Scientist: The target is a divergent AAA domain protein from Coriobacteriia: MQLPLDNNDPGFFAEADENQYFDRKSARLNPKETARHICAFANASGGKLVIGIEDDGTVTGFKRGGARSIEEFEQAALAGCEPVPEVHPARIPVTNSRGEDDRILVLEISPSSGHVISRRSDKAVFLR

The starting nanobody, numbered sequentially along the chain, is: EVQLVESGGGLVQAGGSLRLSCVASGITVEDDALAWYRQPPGNERDWVATIRGGKTLYADSVKGRFTVSRDNAKNTLYLQMNSLEPEDTATYYCWDLDNKIWGQGTLVTVSS

Computed backbone of the complex, before any changes:
Amino acid sequence: MQLPLDNNDPGFFAEADENQYFDRKSARLNPKETARHICAFANASGGKLVIGIEDDGTVTGFKRGGARSIEEFEQAALAGCEPVPEVHPARIPVTNSRGEDDRILVLEISPSSGHVISRRSDKAVFLR
Amino acid sequence: EVQLVESGGGLVQAGGSLRLSCVASGITVEDDALAWYRQPPGNERDWVATIRGGKTLYADSVKGRFTVSRDNAKNTLYLQMNSLEPEDTATYYCWDLDNKIWGQGTLVTVSS
């Protein structure tokens, strides 16, 4: 049971194992991969895609080198998915791994009802 | 060269209305995903609304009060703001999601 997923706790997101309802990614994640993850969540049971935490749990946020803008991720579903799935972004304040005030972004993705979600760039369908 | 130029900001009393314009060059507003963001004084830039094709999305704080539209012949995106409140005071920005280009912003001040 994943009760801490309900409260958007950055410490939990950094330490927990990824599963069918939760994934974490660097803010360097490219748009094609971002769209792939959103599609996969939407075609399955939904879940949370957390941007700004590395695979190893390091909270790098959006002030790290090579980060894409938080606005780009906030709009990633509209930019990269068809039809557009329901996604609820939330910016969460953190102290990043360099001791700076920063953010992570939680994308809460609802399961699609009645529609298969594809990636707009190549019409590919992804499941998880 | 892609450019977005916002205009129409100004001082308005609470309860009033304003229409902001974002004139685009180097892109076609009909084809691109475009958004309005706003930055209240001393705060981070917050999402307002997004349009792509026939679909528009709004932040909960502006639903029912703000409307996004476009005029493809003038290559212009609009933000109609009604029932303005002092918390709507911000610099409003147009953003092209596809090209990742921001406009310069236009200041809206809503007085109580």

Colleague: Every structure and outcome here comes from a computational prediction, with no lab measurement behind it.

Scientist: What happens to binding in the N99R mutant?

Colleague: It is predicted to stay put, so the starting design remains the reference. Neither asparagine nor arginine at this CDR3 position makes lasting contact with the target, so the added charge seems to have no partner.

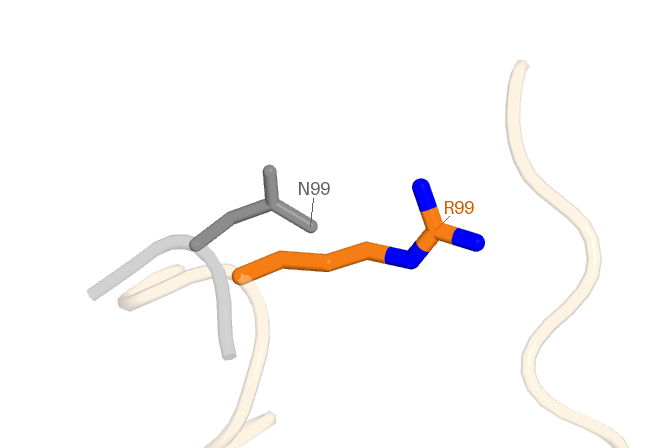
N99R on the binder, with the old side chain gray and the new one orange; target residues, blue in these close-ups, are too distant to draw. These views use one predicted model apiece and draw its polar contacts as dashes; the text goes by what most predictions agree on, which may be fewer bonds.

Scientist: Does D32N+K100L make the binder bind better?

Colleague: Yes, predicted binding goes up, and this becomes the reference. In CDR3, leucine keeps the packing that K100 has against target E72 but gives up the salt bridge. D32N removes a negative charge from CDR1, with no stable target contact before or after. The contacts don't explain the gain, and neither substitution can be credited alone.

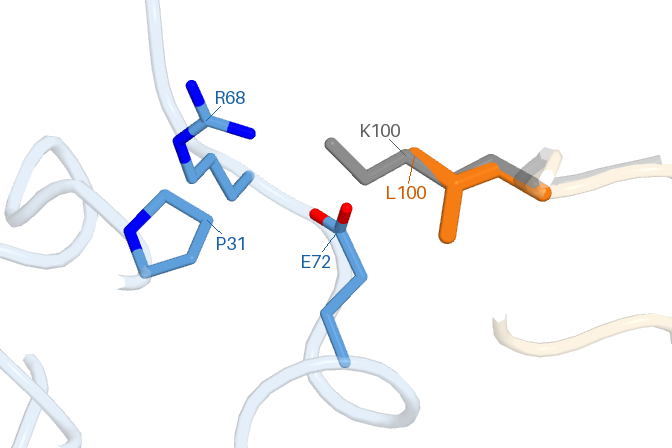
K100L with target P31, R68 and E72.

Scientist: Could R52F boost binding?

Colleague: No, it is predicted to reduce binding, so we keep R52. This CDR2 arginine lies against target L78 and R120, close to the latter's positive charge. Phenylalanine removes that like-charge pairing but retains only the R120 contact. Losing L78 may cost more than relieving any repulsion gains.

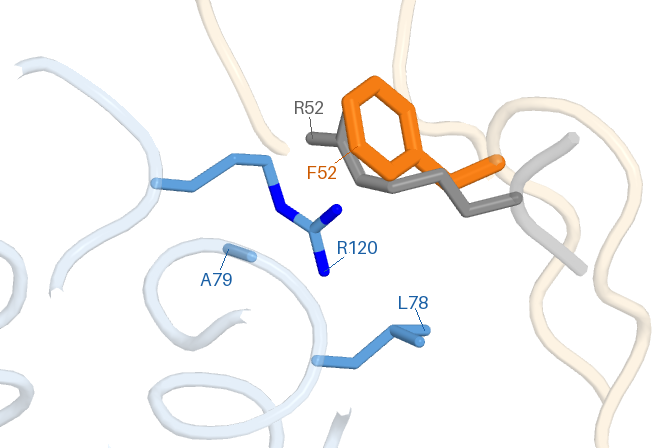
R52F with target L78, A79 and R120.

Scientist: If we make T50L+W95F, do we lose affinity?

Colleague: Yes, predicted affinity falls sharply, and the mutant has no reliable bound arrangement. In the reference, which stays, T50 in CDR2 hydrogen-bonds to target Q75 and touches L78, while W95 in CDR3 covers target E71, E72 and Q75. Leucine lacks the hydroxyl for that bond, and phenylalanine offers a smaller ring. Either or both could be responsible.

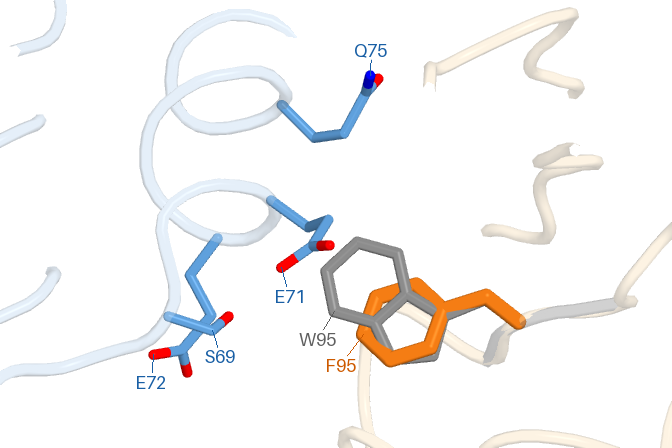
W95F overlaid on the reference pose, with target S69, E71, E72 and Q75.

Scientist: What's the binding outcome of A33V+R52M?

Colleague: A predicted reduction, so neither is kept. Methionine preserves the arginine's packing against target L78 and R120. In CDR1, A33 grazes L78, whereas valine has no consistent contact, and the binder's W95 also loses its packing on target Q75. The interface may shift a little, but we can't assign that to one substitution.

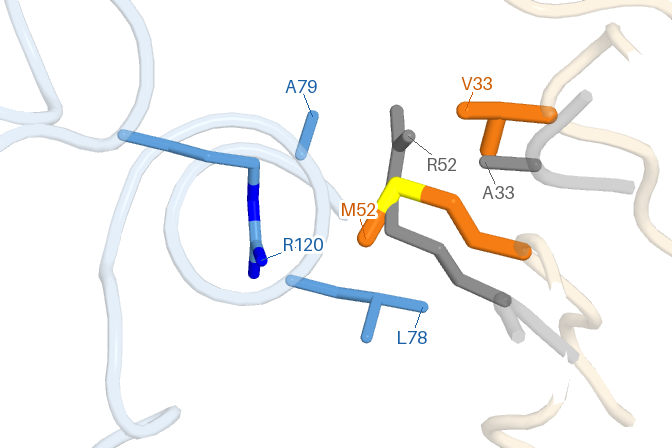
R52M and A33V with target L78, A79 and R120.

Scientist: Is binding diminished in the L57Q mutant?

Colleague: No, it is predicted to be about the same, and the reference stands. L57 in CDR2 rests on target L78, while the polar glutamine only brushes L78 and V84. That suggests this particular hydrophobic contact contributes little.

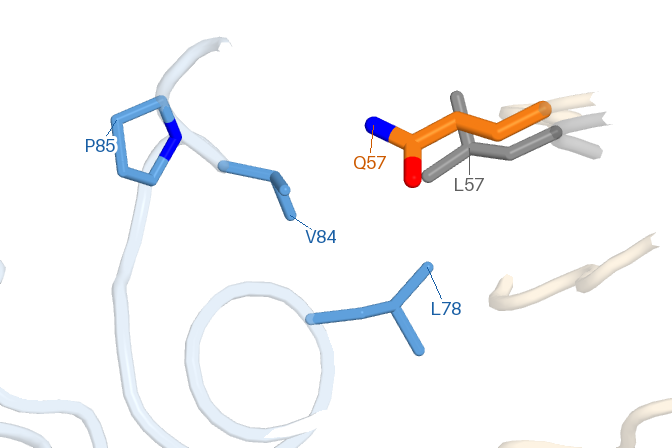
L57Q with target L78, V84 and P85.

Scientist: What happens to binding with W95H+L100R?

Colleague: It is expected to go down a long way, and the mutant is set aside because it can't be placed on the target with confidence. Histidine is smaller and more polar than the tryptophan spanning target E71, E72 and Q75. Arginine replaces the leucine against E72. Both mutants that remove W95 fare badly, which hints that its broad ring matters, though each carries a second substitution.

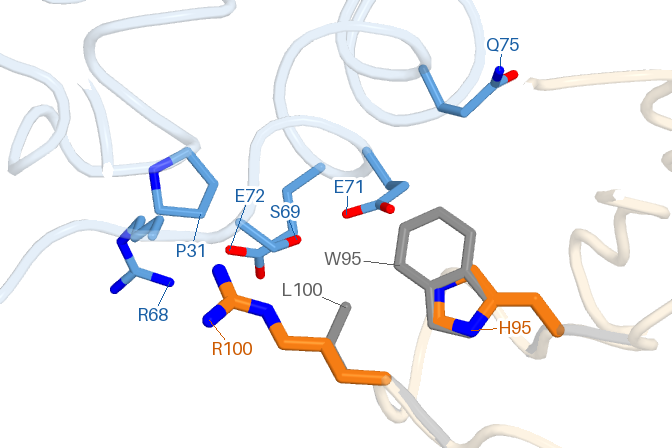
W95H and L100R overlaid on the reference pose, with target P31, R68, S69, E71, E72 and Q75.

Scientist: Does L97Y improve binding?

Colleague: No, it is predicted to bind far worse, so the reference is unchanged. L97 in CDR3 sits against target Q75, and with tyrosine no dependable complex emerges. This single substitution is enough, perhaps because a long, rigid aromatic side chain can't fit where leucine meets the target helix.

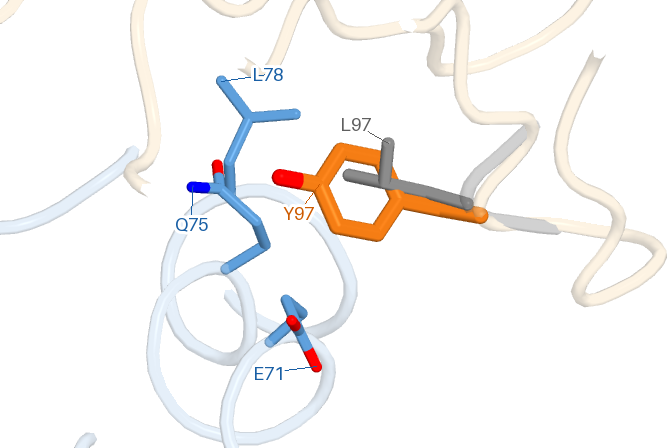
L97Y overlaid on the reference pose, with target E71, Q75 and L78.

Scientist: Could R52T strengthen binding?

Colleague: No, it is expected to weaken it, and arginine stays. Threonine makes only glancing contact with target L78 and R120, where arginine packs against both. It is probably too short to cover this patch.

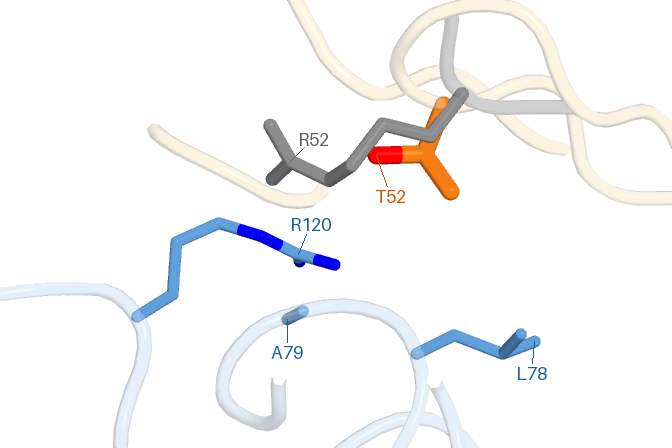
R52T with target L78, A79 and R120.

Scientist: If we make R52W, do we lose affinity?

Colleague: Yes, predicted affinity falls, so we pass on it. Tryptophan keeps the contact with target L78 and reaches V84, but leaves R120. Bulk alone doesn't appear to replace arginine's long, flexible chain and polar tip.

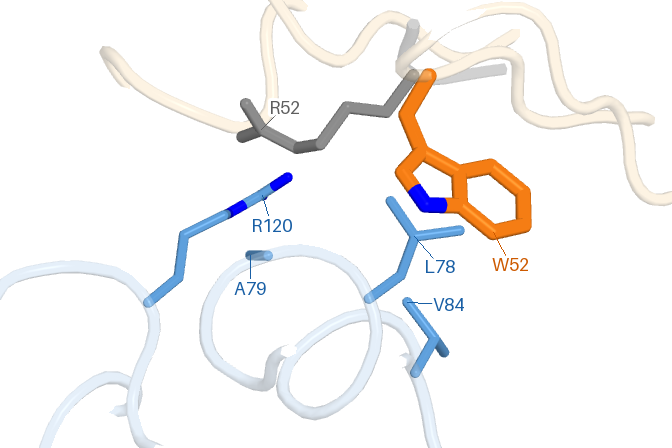
R52W with target L78, A79, V84 and R120.

Scientist: What's the outcome of L97I?

Colleague: A predicted improvement, and it becomes the reference. Isoleucine packs against target Q75 just as leucine does, but branches closer to the backbone. Elsewhere, the binder's framework D46 gains a salt bridge to target R91, and its T50 now packs on Q75. Together with the tyrosine result, this suggests a snug site where a compact aliphatic shape helps the wider interface settle.

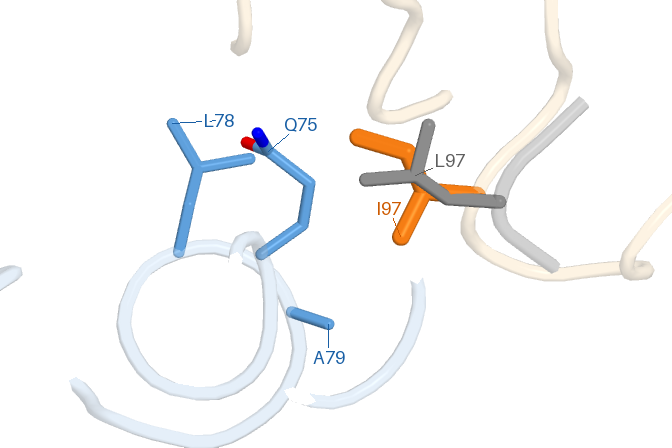
L97I with target Q75, L78 and A79.

Scientist: Is binding diminished by L100K?

Colleague: No, predicted binding is essentially undiminished, and the reference keeps leucine. Restoring lysine preserves the packing against target E72 and brings back the salt bridge, for no clear benefit. This hints that D32N mattered in the earlier pair, although the comparison now includes I97, so it doesn't settle the question.

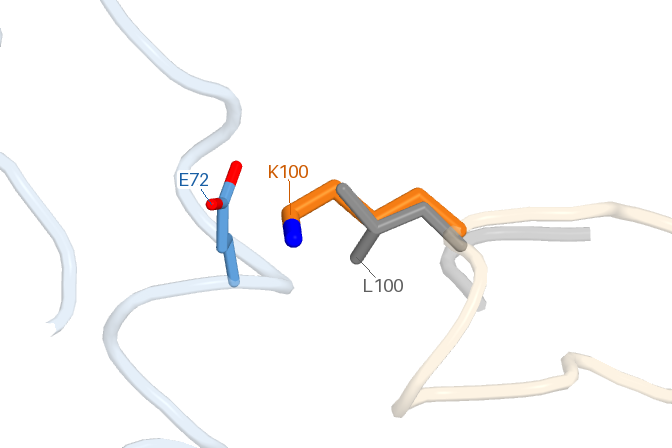
L100K with target E72.

Scientist: What happens to binding in the T50S mutant?

Colleague: It is predicted to go up, and we take this mutant as the reference. Serine keeps the hydrogen bond to target Q75 while shedding threonine's methyl group and its packing on Q75 and L78. The binder's A33 now packs against L78, and its R52 gains a hydrogen bond to the backbone of target A79. A smaller side chain may let these neighbours move closer while the hydroxyl still does its job. That would also fit the loss with T50L+W95F.

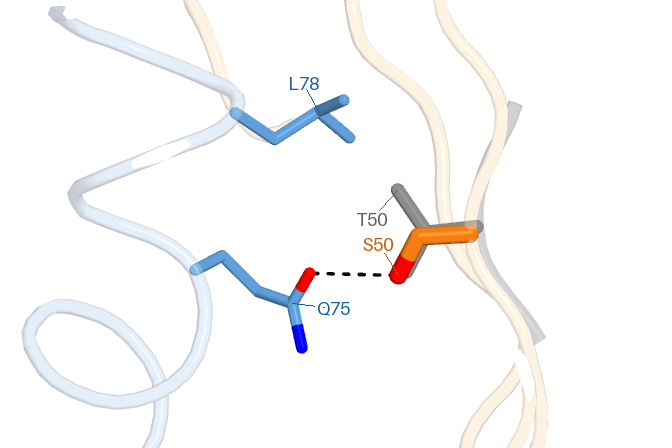
T50S with target Q75 and L78.

Scientist: Does K55H make it bind better?

Colleague: No, predicted binding stays about the same, so K55 remains. Both side chains lean on target V84 from CDR2. Valine offers no charge to pair with, so modest packing may be all this spot asks for.

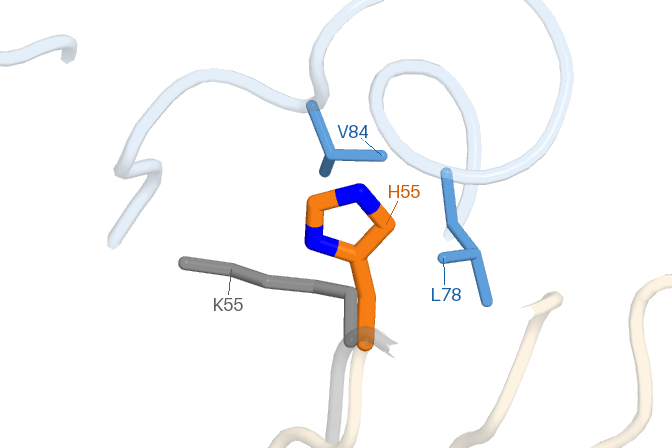
K55H with target L78 and V84.

Scientist: Could I51L boost binding?

Colleague: No, modelled binding stays level, and we keep isoleucine. Either residue at this CDR2 position only skims target L78, so moving the branch point changes little at the interface.

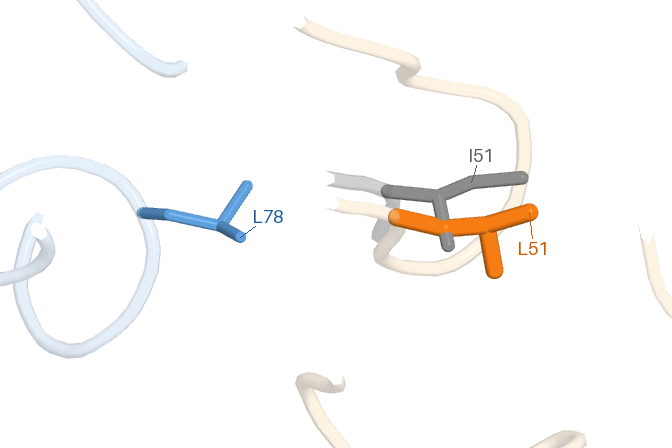
I51L with target L78.

Scientist: If we make R52E, do we lose affinity?

Colleague: Yes, affinity is predicted to fall, and the reference holds. Glutamate forms a salt bridge with target R120 and still packs on L78, which the binder's L57 now contacts too. But it loses the packing on R120 and arginine's hydrogen bonds to the backbone of target L78 and A79, and it sits near the negative target E82. Arginine's reach and its ability to donate hydrogen bonds seem to outweigh the obvious charge match.

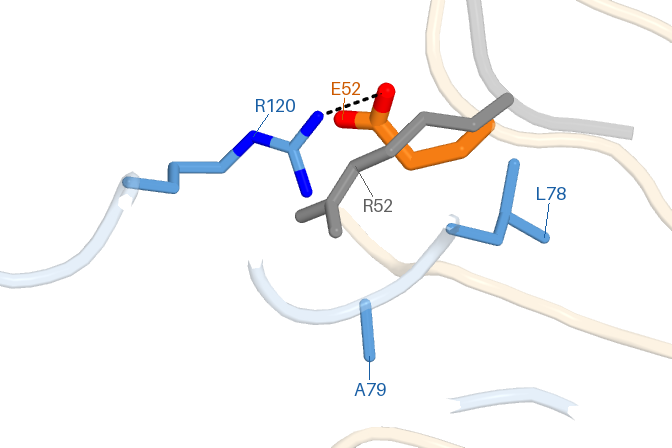
R52E with target L78, A79 and R120.

Scientist: What's the binding outcome of I51V?

Colleague: No meaningful shift is predicted, so I51 stays. Valine, like isoleucine, scarcely reaches target L78. The binder's K55 loses its contact with target V84 without an evident cost, suggesting that this contact is peripheral.

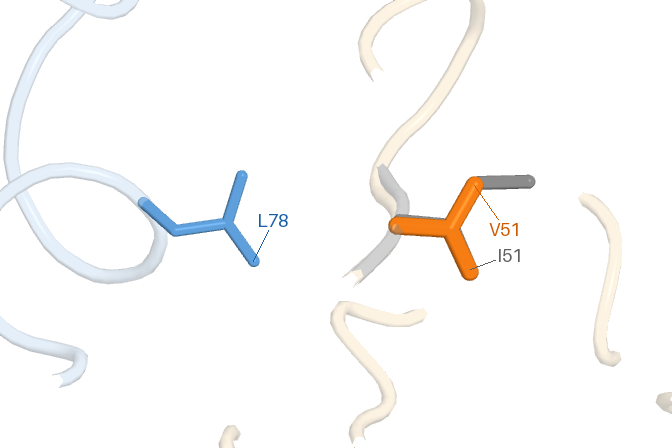
I51V with target L78.

Scientist: Which design comes out best overall?

Colleague: The one carrying D32N+T50S+L97I+K100L. It has a confidently modelled interface and is predicted to bind far better than the start: EVQLVESGGGLVQAGGSLRLSCVASGITVEDNALAWYRQPPGNERDWVASIRGGKTLYADSVKGRFTVSRDNAKNTLYLQMNSLEPEDTATYYCWDIDNLIWGQGTLVTVSS

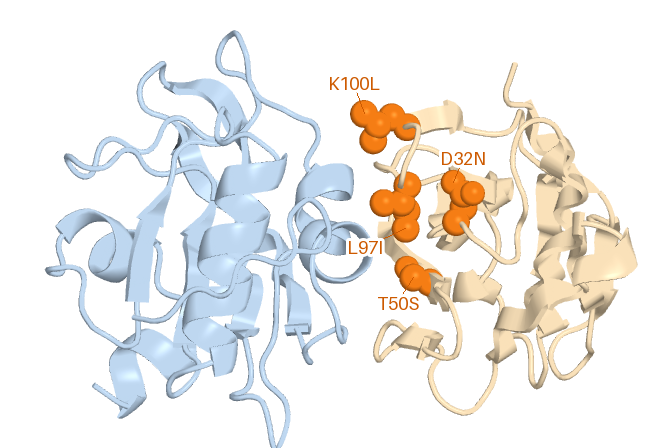
The final complex, with the target pale blue, the binder pale orange and side chains that differ from the start as orange spheres.

Scientist: So what does this target want from a binder?

Colleague: The predictions favor a close fit along the target's helical stretch from E71 to A79, centred on Q75. On the binder, that means a compact aliphatic residue at 97, with isoleucine the best tried, and a small hydroxyl-bearing one at 50, preferably serine. Tryptophan at 95 looks worth keeping, though it is never changed alone. Position 52 favors arginine, which spans target L78 and R120 and hydrogen-bonds to the target backbone.

The binder's framework takes part too. Y37 hydrogen-bonds to target E74 and Q75, W47 packs on Q75 and P89, and W102 on E71. Its acidic E44 and D46 pair with target R91, and E44 also with R103, while R45 makes a backbone hydrogen bond to R91. These positions are untested, so the case for keeping them rests on modelled contacts.

Binder positions 51, 55, 57 and 99 tolerate the substitutions tried, and 100 accepts leucine or lysine. The predictions argue against tyrosine at 97, against the paired substitutions that shrink W95, and against trading R52 for an aromatic, short or acidic residue. They also caution against chasing salt bridges, since adding one at 100 or 52 brings no predicted gain.